A valine on the surface of our target, a KaiC-like domain-containing protein from Thermoprotei, meets both helices of a 63-residue minibinder. It belongs to a hydrophobic patch, while another part of the site mixes aromatic and charged side chains. Nothing here has been assayed: every structure and every effect on binding is a model's prediction.

Target sequence: MEASIRNALQKLDKLPARSTVLIQVGSDLPILRIHASVLSFLIERGFACIYINSMRPAFDLIDRFDFYSFKAREALMSGKLAIVDVISRSVEAPEMPNTVYISSPSDLSELQLGIERALSLISAEPGKTWLVLDGLSTLLVFNSTGGVMQFLIFFIGRLRALEFYGALFLFREGLEKDLESVIKQYVDIVVEI

Starting binder: MEERAAARRRRARIKRFMKRFYKLLAKQIKENKKDDGDYNKRIYKRMLAFLKHLRRQYRLDEE

Computed backbone of the complex, before any changes:
Amino acid sequence: MEASIRNALQKLDKLPARSTVLIQVGSDLPILRIHASVLSFLIERGFACIYINSMRPAFDLIDRFDFYSFKAREALMSGKLAIVDVISRSVEAPEMPNTVYISSPSDLSELQLGIERALSLISAEPGKTWLVLDGLSTLLVFNSTGGVMQFLIFFIGRLRALEFYGALFLFREGLEKDLESVIKQYVDIVVEI
Amino acid sequence: MEERAAARRRRARIKRFMKRFYKLLAKQIKENKKDDGDYNKRIYKRMLAFLKHLRRQYRLDEE
């Protein structure tokens, strides 16, 4: 696992400007540790990051990131990281600093607006900003496949217009094959861990 | 000591919120199943795998 993460980080370090990356992770791996490694790597290199969180409440996410040696709370407080959280309000979890909350994972329009608001929570500069989407599983539970694909096309197009980098995490074999193939056609590179 | 007790309370808090999230996901997946076609069956299978992953990760079956 450590060698796989290191190899993936080396590939991220070599990406052309404004690349959108699909990062596929083995379903038996601790994906949150991998997210922490990627975010820590990017922030250490001077990037500002927006992390779109759809799998757990933000307060738990921050604690788990700290456990994996990514000081997410410090990054939030310094404006190097912002979170867009689609879960915490649905489960009435406590709020965290530098975080935009979406009322429900079923409101993709609110999510798009929330991402735009999160840009003001960091120094979002062309070529120095990453947007990281933690996965699609929650969104696919609450939205149609077509709706999620429209969101992804908008998301990737918006990143390219702003000259930002983008990352999408998926479990390997975590999506139906036809959907996965379409996503691979829209991203610039696929990295496997 | 007090740090151990605080850690236990924190883990219990996290587990309660993760149970709420799990219930929301399970409810929505059950509702999605009502509209089954062959394509929906394949997607439903992936959603169940996602639930299983979360249940295992947070040990939501029992305390």

Each candidate adds one mutation to the reference, meaning the best binder so far, and is compared with it.

## Candidate 1: R10F

Problem: R10, in the binder's first helix, forms a salt bridge with target D63. Is the R10F variant predicted to bind worse than the reference?

Solution: Yes, it is worse. The model cannot place this variant reliably, so its contacts are unknown. Phenylalanine cannot pair with a carboxylate, which probably leaves target D63 without a partner.

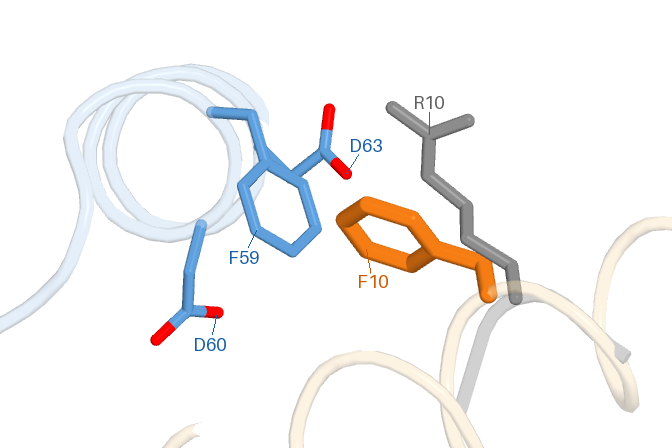
R10F laid onto the earlier pose, with the old side chain gray, the new one orange, and target F59, D60 and D63 blue. These views use one predicted model apiece and draw its polar contacts as dashes; the text follows the consensus of the predictions, so the two can differ.

## Candidate 2: F21Q

Problem: Binder F21 rests against target I87 and T138. Is predicted binding diminished in the F21Q variant?

Solution: Yes, it is diminished, and no dependable bound arrangement emerges. A polar amide is likely a poor substitute for a broad hydrophobic ring here.

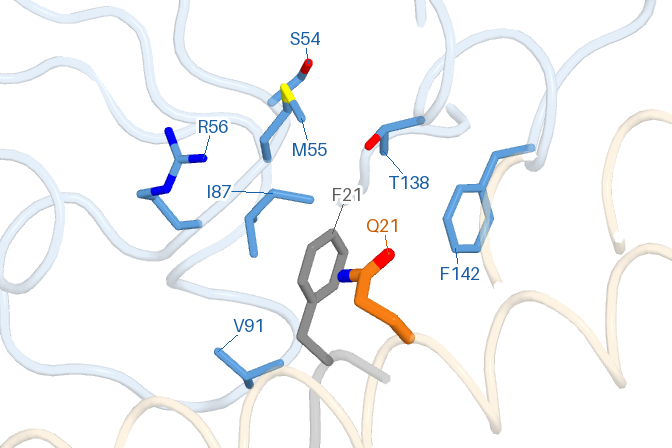
F21Q laid onto the earlier pose, near target residues including R56, I87, T138 and F142.

## Candidate 3: F17H

Problem: Binder F17 nestles against target F59 and the stretch from V91 to P94. Does F17H improve modelled binding?

Solution: No, it makes it worse, and the binder's placement becomes uncertain. Histidine keeps a ring, but a smaller, more polar one that presumably suits this largely nonpolar spot less well.

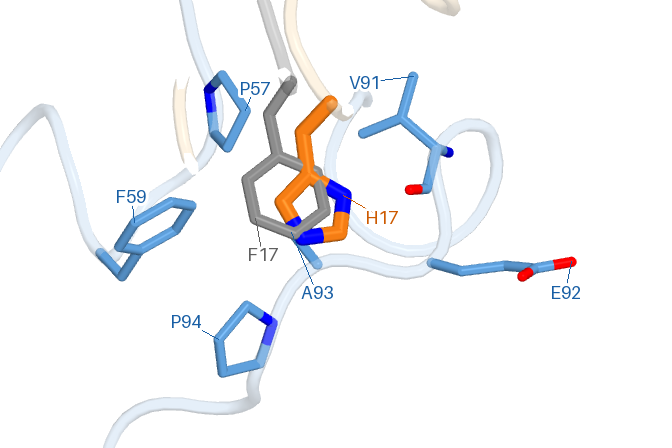
F17H beside target P57, F59 and V91 to P94.

## Candidate 4: R20V

Problem: Binder R20 lies against target V91 and hydrogen-bonds to its backbone. Is R20V expected to bind worse than the reference?

Solution: Yes, it is worse. There is no trustworthy pose to inspect, but valine's side chain is short and cannot donate that hydrogen bond, which may explain the loss.

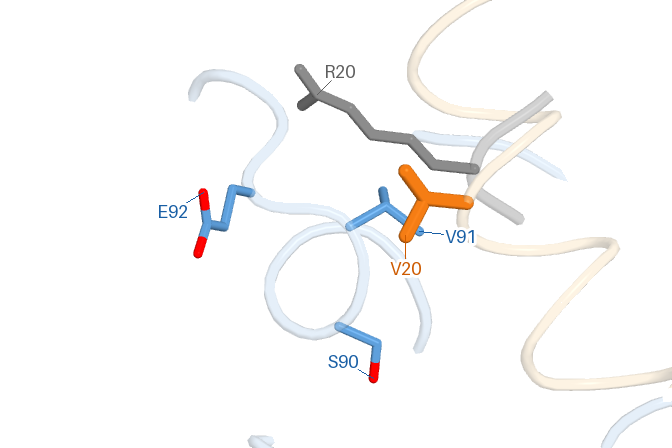
R20V beside target S90, V91 and E92.

## Candidate 5: M18V

Problem: Binder M18 touches target R56 and P57. Is computed binding diminished in the M18V variant?

Solution: Yes, it is diminished, and the model settles on no clear pose. Short, branched valine probably cannot follow the surface as flexible methionine does. The starting binder remains the reference.

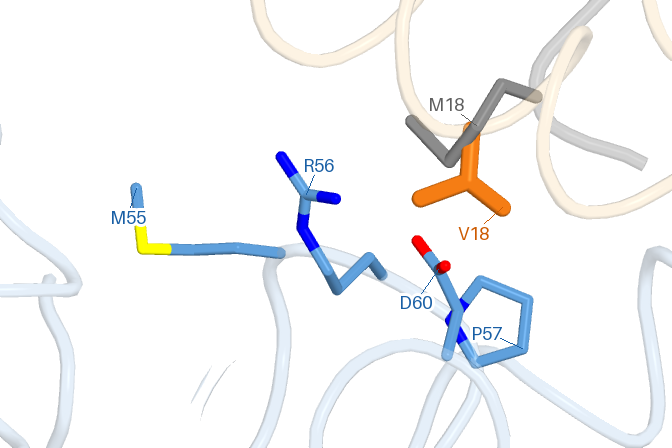
M18V with target M55, R56, P57 and D60.

## Candidate 6: I14K

Problem: I14, in the binder's first helix, leans on target F59 and D60. Does I14K improve predicted binding?

Solution: Yes, by a large margin, and it becomes the reference. K14 keeps both contacts and adds salt bridges to target D60 and D63. Lysine plausibly suits this mixed surface, offering a hydrocarbon stem to the ring and a positive tip to the acids.

The pose also shifts. Binder R10 gives up its bridge to target D63, binder F21 exchanges target T138 for R56 and P57, and binder L24 leaves target S90.

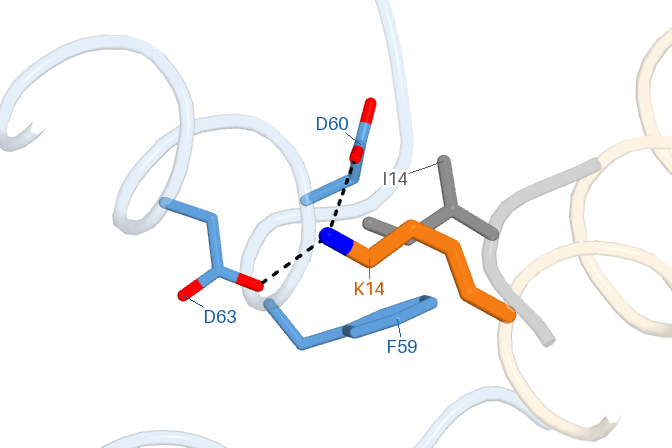
I14K with target F59, D60 and D63.

## Candidate 7: M47H

Problem: In the shifted pose, M47 in the binder's second helix touches target S137. Is M47H predicted to bind worse than the reference?

Solution: No, it is better, so the reference now carries I14K and M47H. H47 sits against target V141, and the pose moves again. Binder F21 regains target T138, while binder K14 loses its salt bridge to target D60 but keeps the one to D63. The compact ring may seat the helices better, though so much moves that no single contact explains the gain.

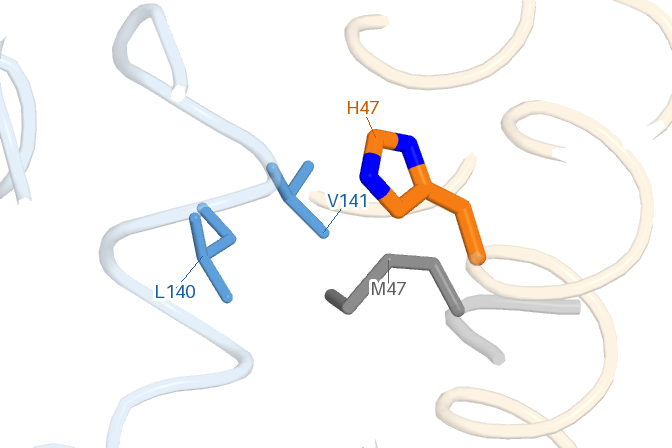
M47H near target L140 and V141, with the old binder laid onto the new pose.

## Candidate 8: Y58F

Problem: Y58, late in the binder's second helix, now rests on target R56. Is modelled binding diminished in the Y58F variant?

Solution: No, it is about the same, and the reference stands. F58 still meets target R56, suggesting that the hydroxyl adds little in this pose. Elsewhere, binder F50 reaches target F171, and binder K14 comes near the like-charged target R64.

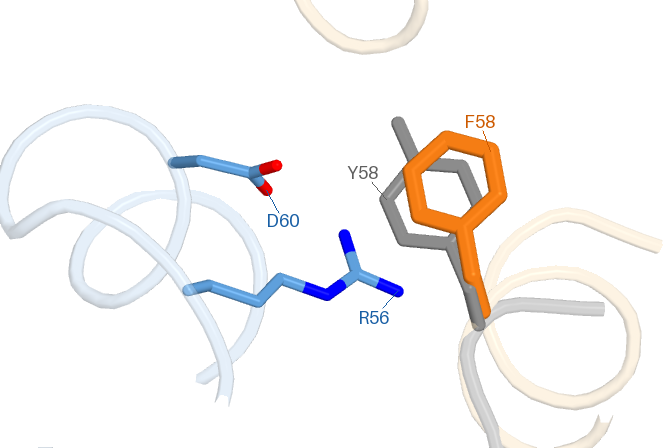
Y58F beside target R56 and D60.

## Candidate 9: N32R

Problem: N32, late in the binder's first helix, hydrogen-bonds to the backbone of target V141. Does N32R improve computed binding?

Solution: No, it is roughly neutral and is not kept. R32 bonds to the backbones of target L140, V141 and N143. The cost of desolvating and ordering a long, charged side chain may cancel the extra hydrogen bonds.

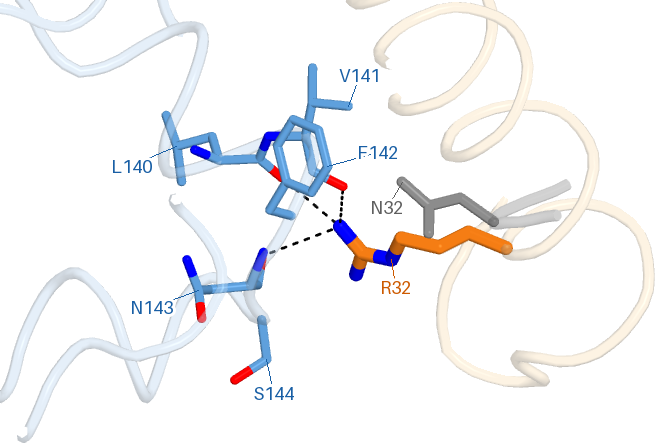
N32R alongside target L140 to S144.

## Candidate 10: F17K

Problem: Binder F17 still sits against target F59 and V91 to P94. Is F17K expected to bind worse than the reference?

Solution: Yes, far worse, with no reliable docking. Although target E92 offers a possible charge partner, this result and F17H both suggest that the spot needs a large hydrophobic side chain.

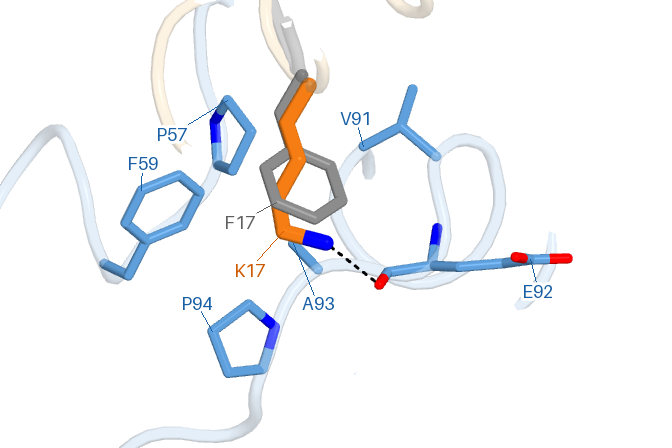
F17K with target P57, F59 and V91 to P94.

## Candidate 11: L25I

Problem: L25, in the binder's first helix, covers target V141 and F142. Is predicted binding diminished in the L25I variant?

Solution: No, it is essentially unchanged, and the reference keeps leucine. I25 holds on to target F142. Binder positions 25 and 29 both lose target V141, but binder F50 picks it up, which may compensate.

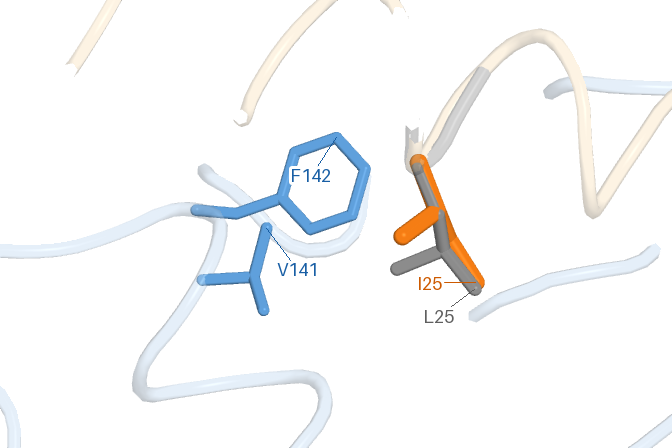
L25I beside target V141 and F142.

## Candidate 12: L25V

Problem: The same binder leucine, touching target V141 and F142, now becomes valine. Does L25V improve modelled binding?

Solution: No, it makes it worse. V25 still touches both residues, so the local contacts do not explain the drop. Farther away, binder H53, L54 and Q57 lose their respective interactions with target S27, M55 and L29. Being smaller than leucine or isoleucine, valine may alter how the whole binder sits.

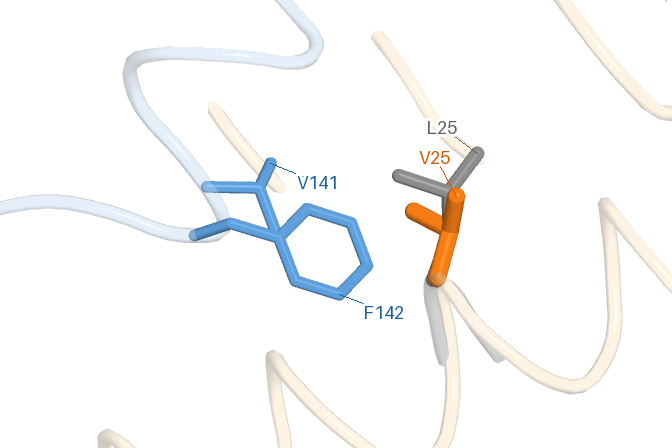
L25V beside target V141 and F142.

## Candidate 13: Q57N

Problem: Q57, in the binder's second helix, hydrogen-bonds to the target backbone at L29 and I31, and touches target I31 and F171. Is Q57N predicted to bind worse than the reference?

Solution: No, it is about equivalent, and glutamine stays. N57 loses target F171 but preserves the backbone bonds and the I31 contact, which appear to matter more. Binder Y58 also gains a hydrogen bond to target D60.

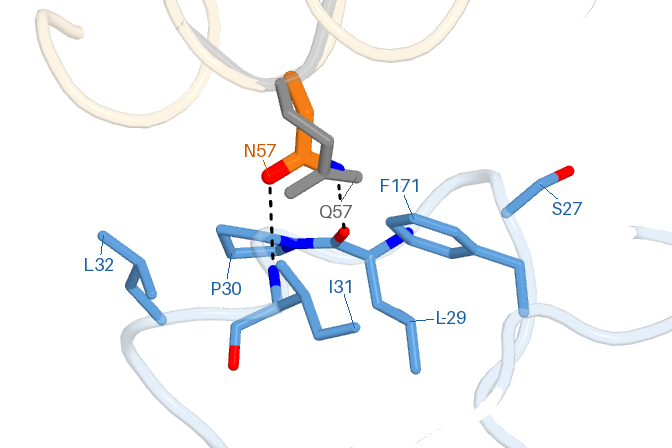
Q57N with target S27, L29 to L32, and F171.

## Candidate 14: Q57P

Problem: Binder Q57, with its bonds to target L29 and I31, now becomes proline. Is computed binding diminished in the Q57P variant?

Solution: Yes, it is diminished. P57 makes no lasting contact with the target, and binder H53 loses target S27. Proline cannot donate hydrogen bonds and tends to distort helices, and either could be responsible.

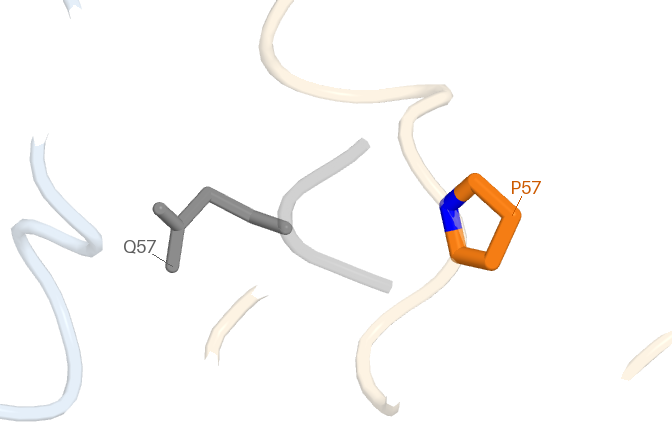
Q57P, with the old binder laid onto the new pose.

## Candidate 15: L24V

Problem: L24, in the binder's first helix, now lies against target F142. Does L24V improve predicted binding?

Solution: No, it makes it far worse, and no credible complex results. Valine may fall short of the target's ring, and it also favors helices less than leucine does.

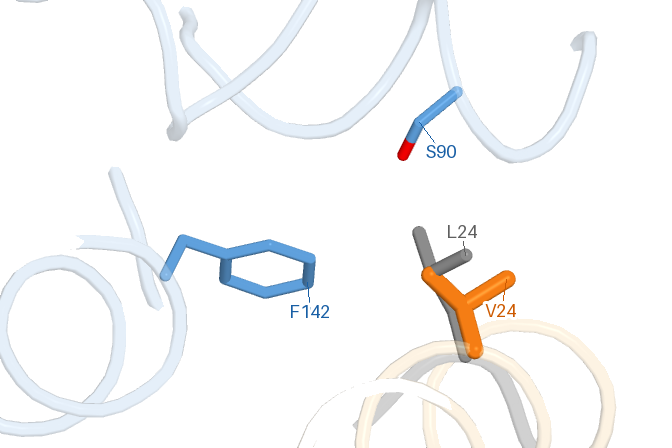
L24V near target S90 and F142.

## What this target wants

The best design carries I14K and M47H. It is predicted to bind far better than the start, with a well-defined modelled interface.

Final binder: MEERAAARRRRARKKRFMKRFYKLLAKQIKENKKDDGDYNKRIYKRHLAFLKHLRRQYRLDEE

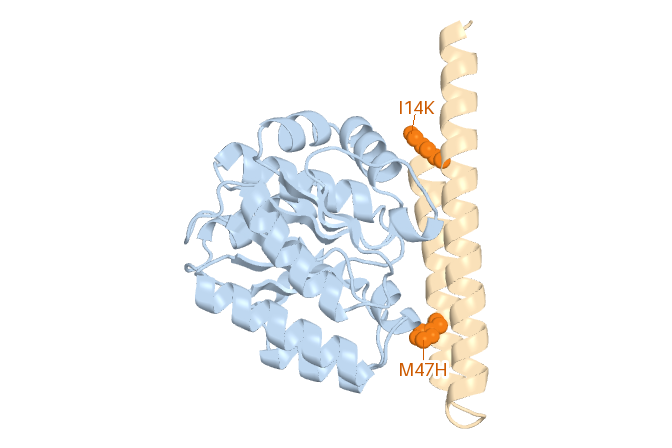
The final complex, with the target pale blue, the binder pale orange, and the I14K and M47H side chains as orange spheres.

On the binder's first helix, the predictions favor large hydrophobic side chains: F17 against target F59 and V91 to P94, M18 against target R56, F21 against target I87 and T138, and L24 and L25 at the target's V141 and F142 patch. They also favor a positive charge facing target D63, best supplied here by binder K14, and a long hydrogen-bond donor such as binder R20 for the backbone of target V91.

On the second helix, they favor histidine over methionine at 47, beside target V141, and an amide at 57 for the backbone of target L29 and I31.

Binder mutations L25I, N32R, Q57N and Y58F are each tolerated without a predicted gain. The changes to avoid, by these predictions, are polar or charged replacements for binder F17 and F21, valine at 18, 20, 24 or 25, proline at 57, and leaving target D63 without a positive partner.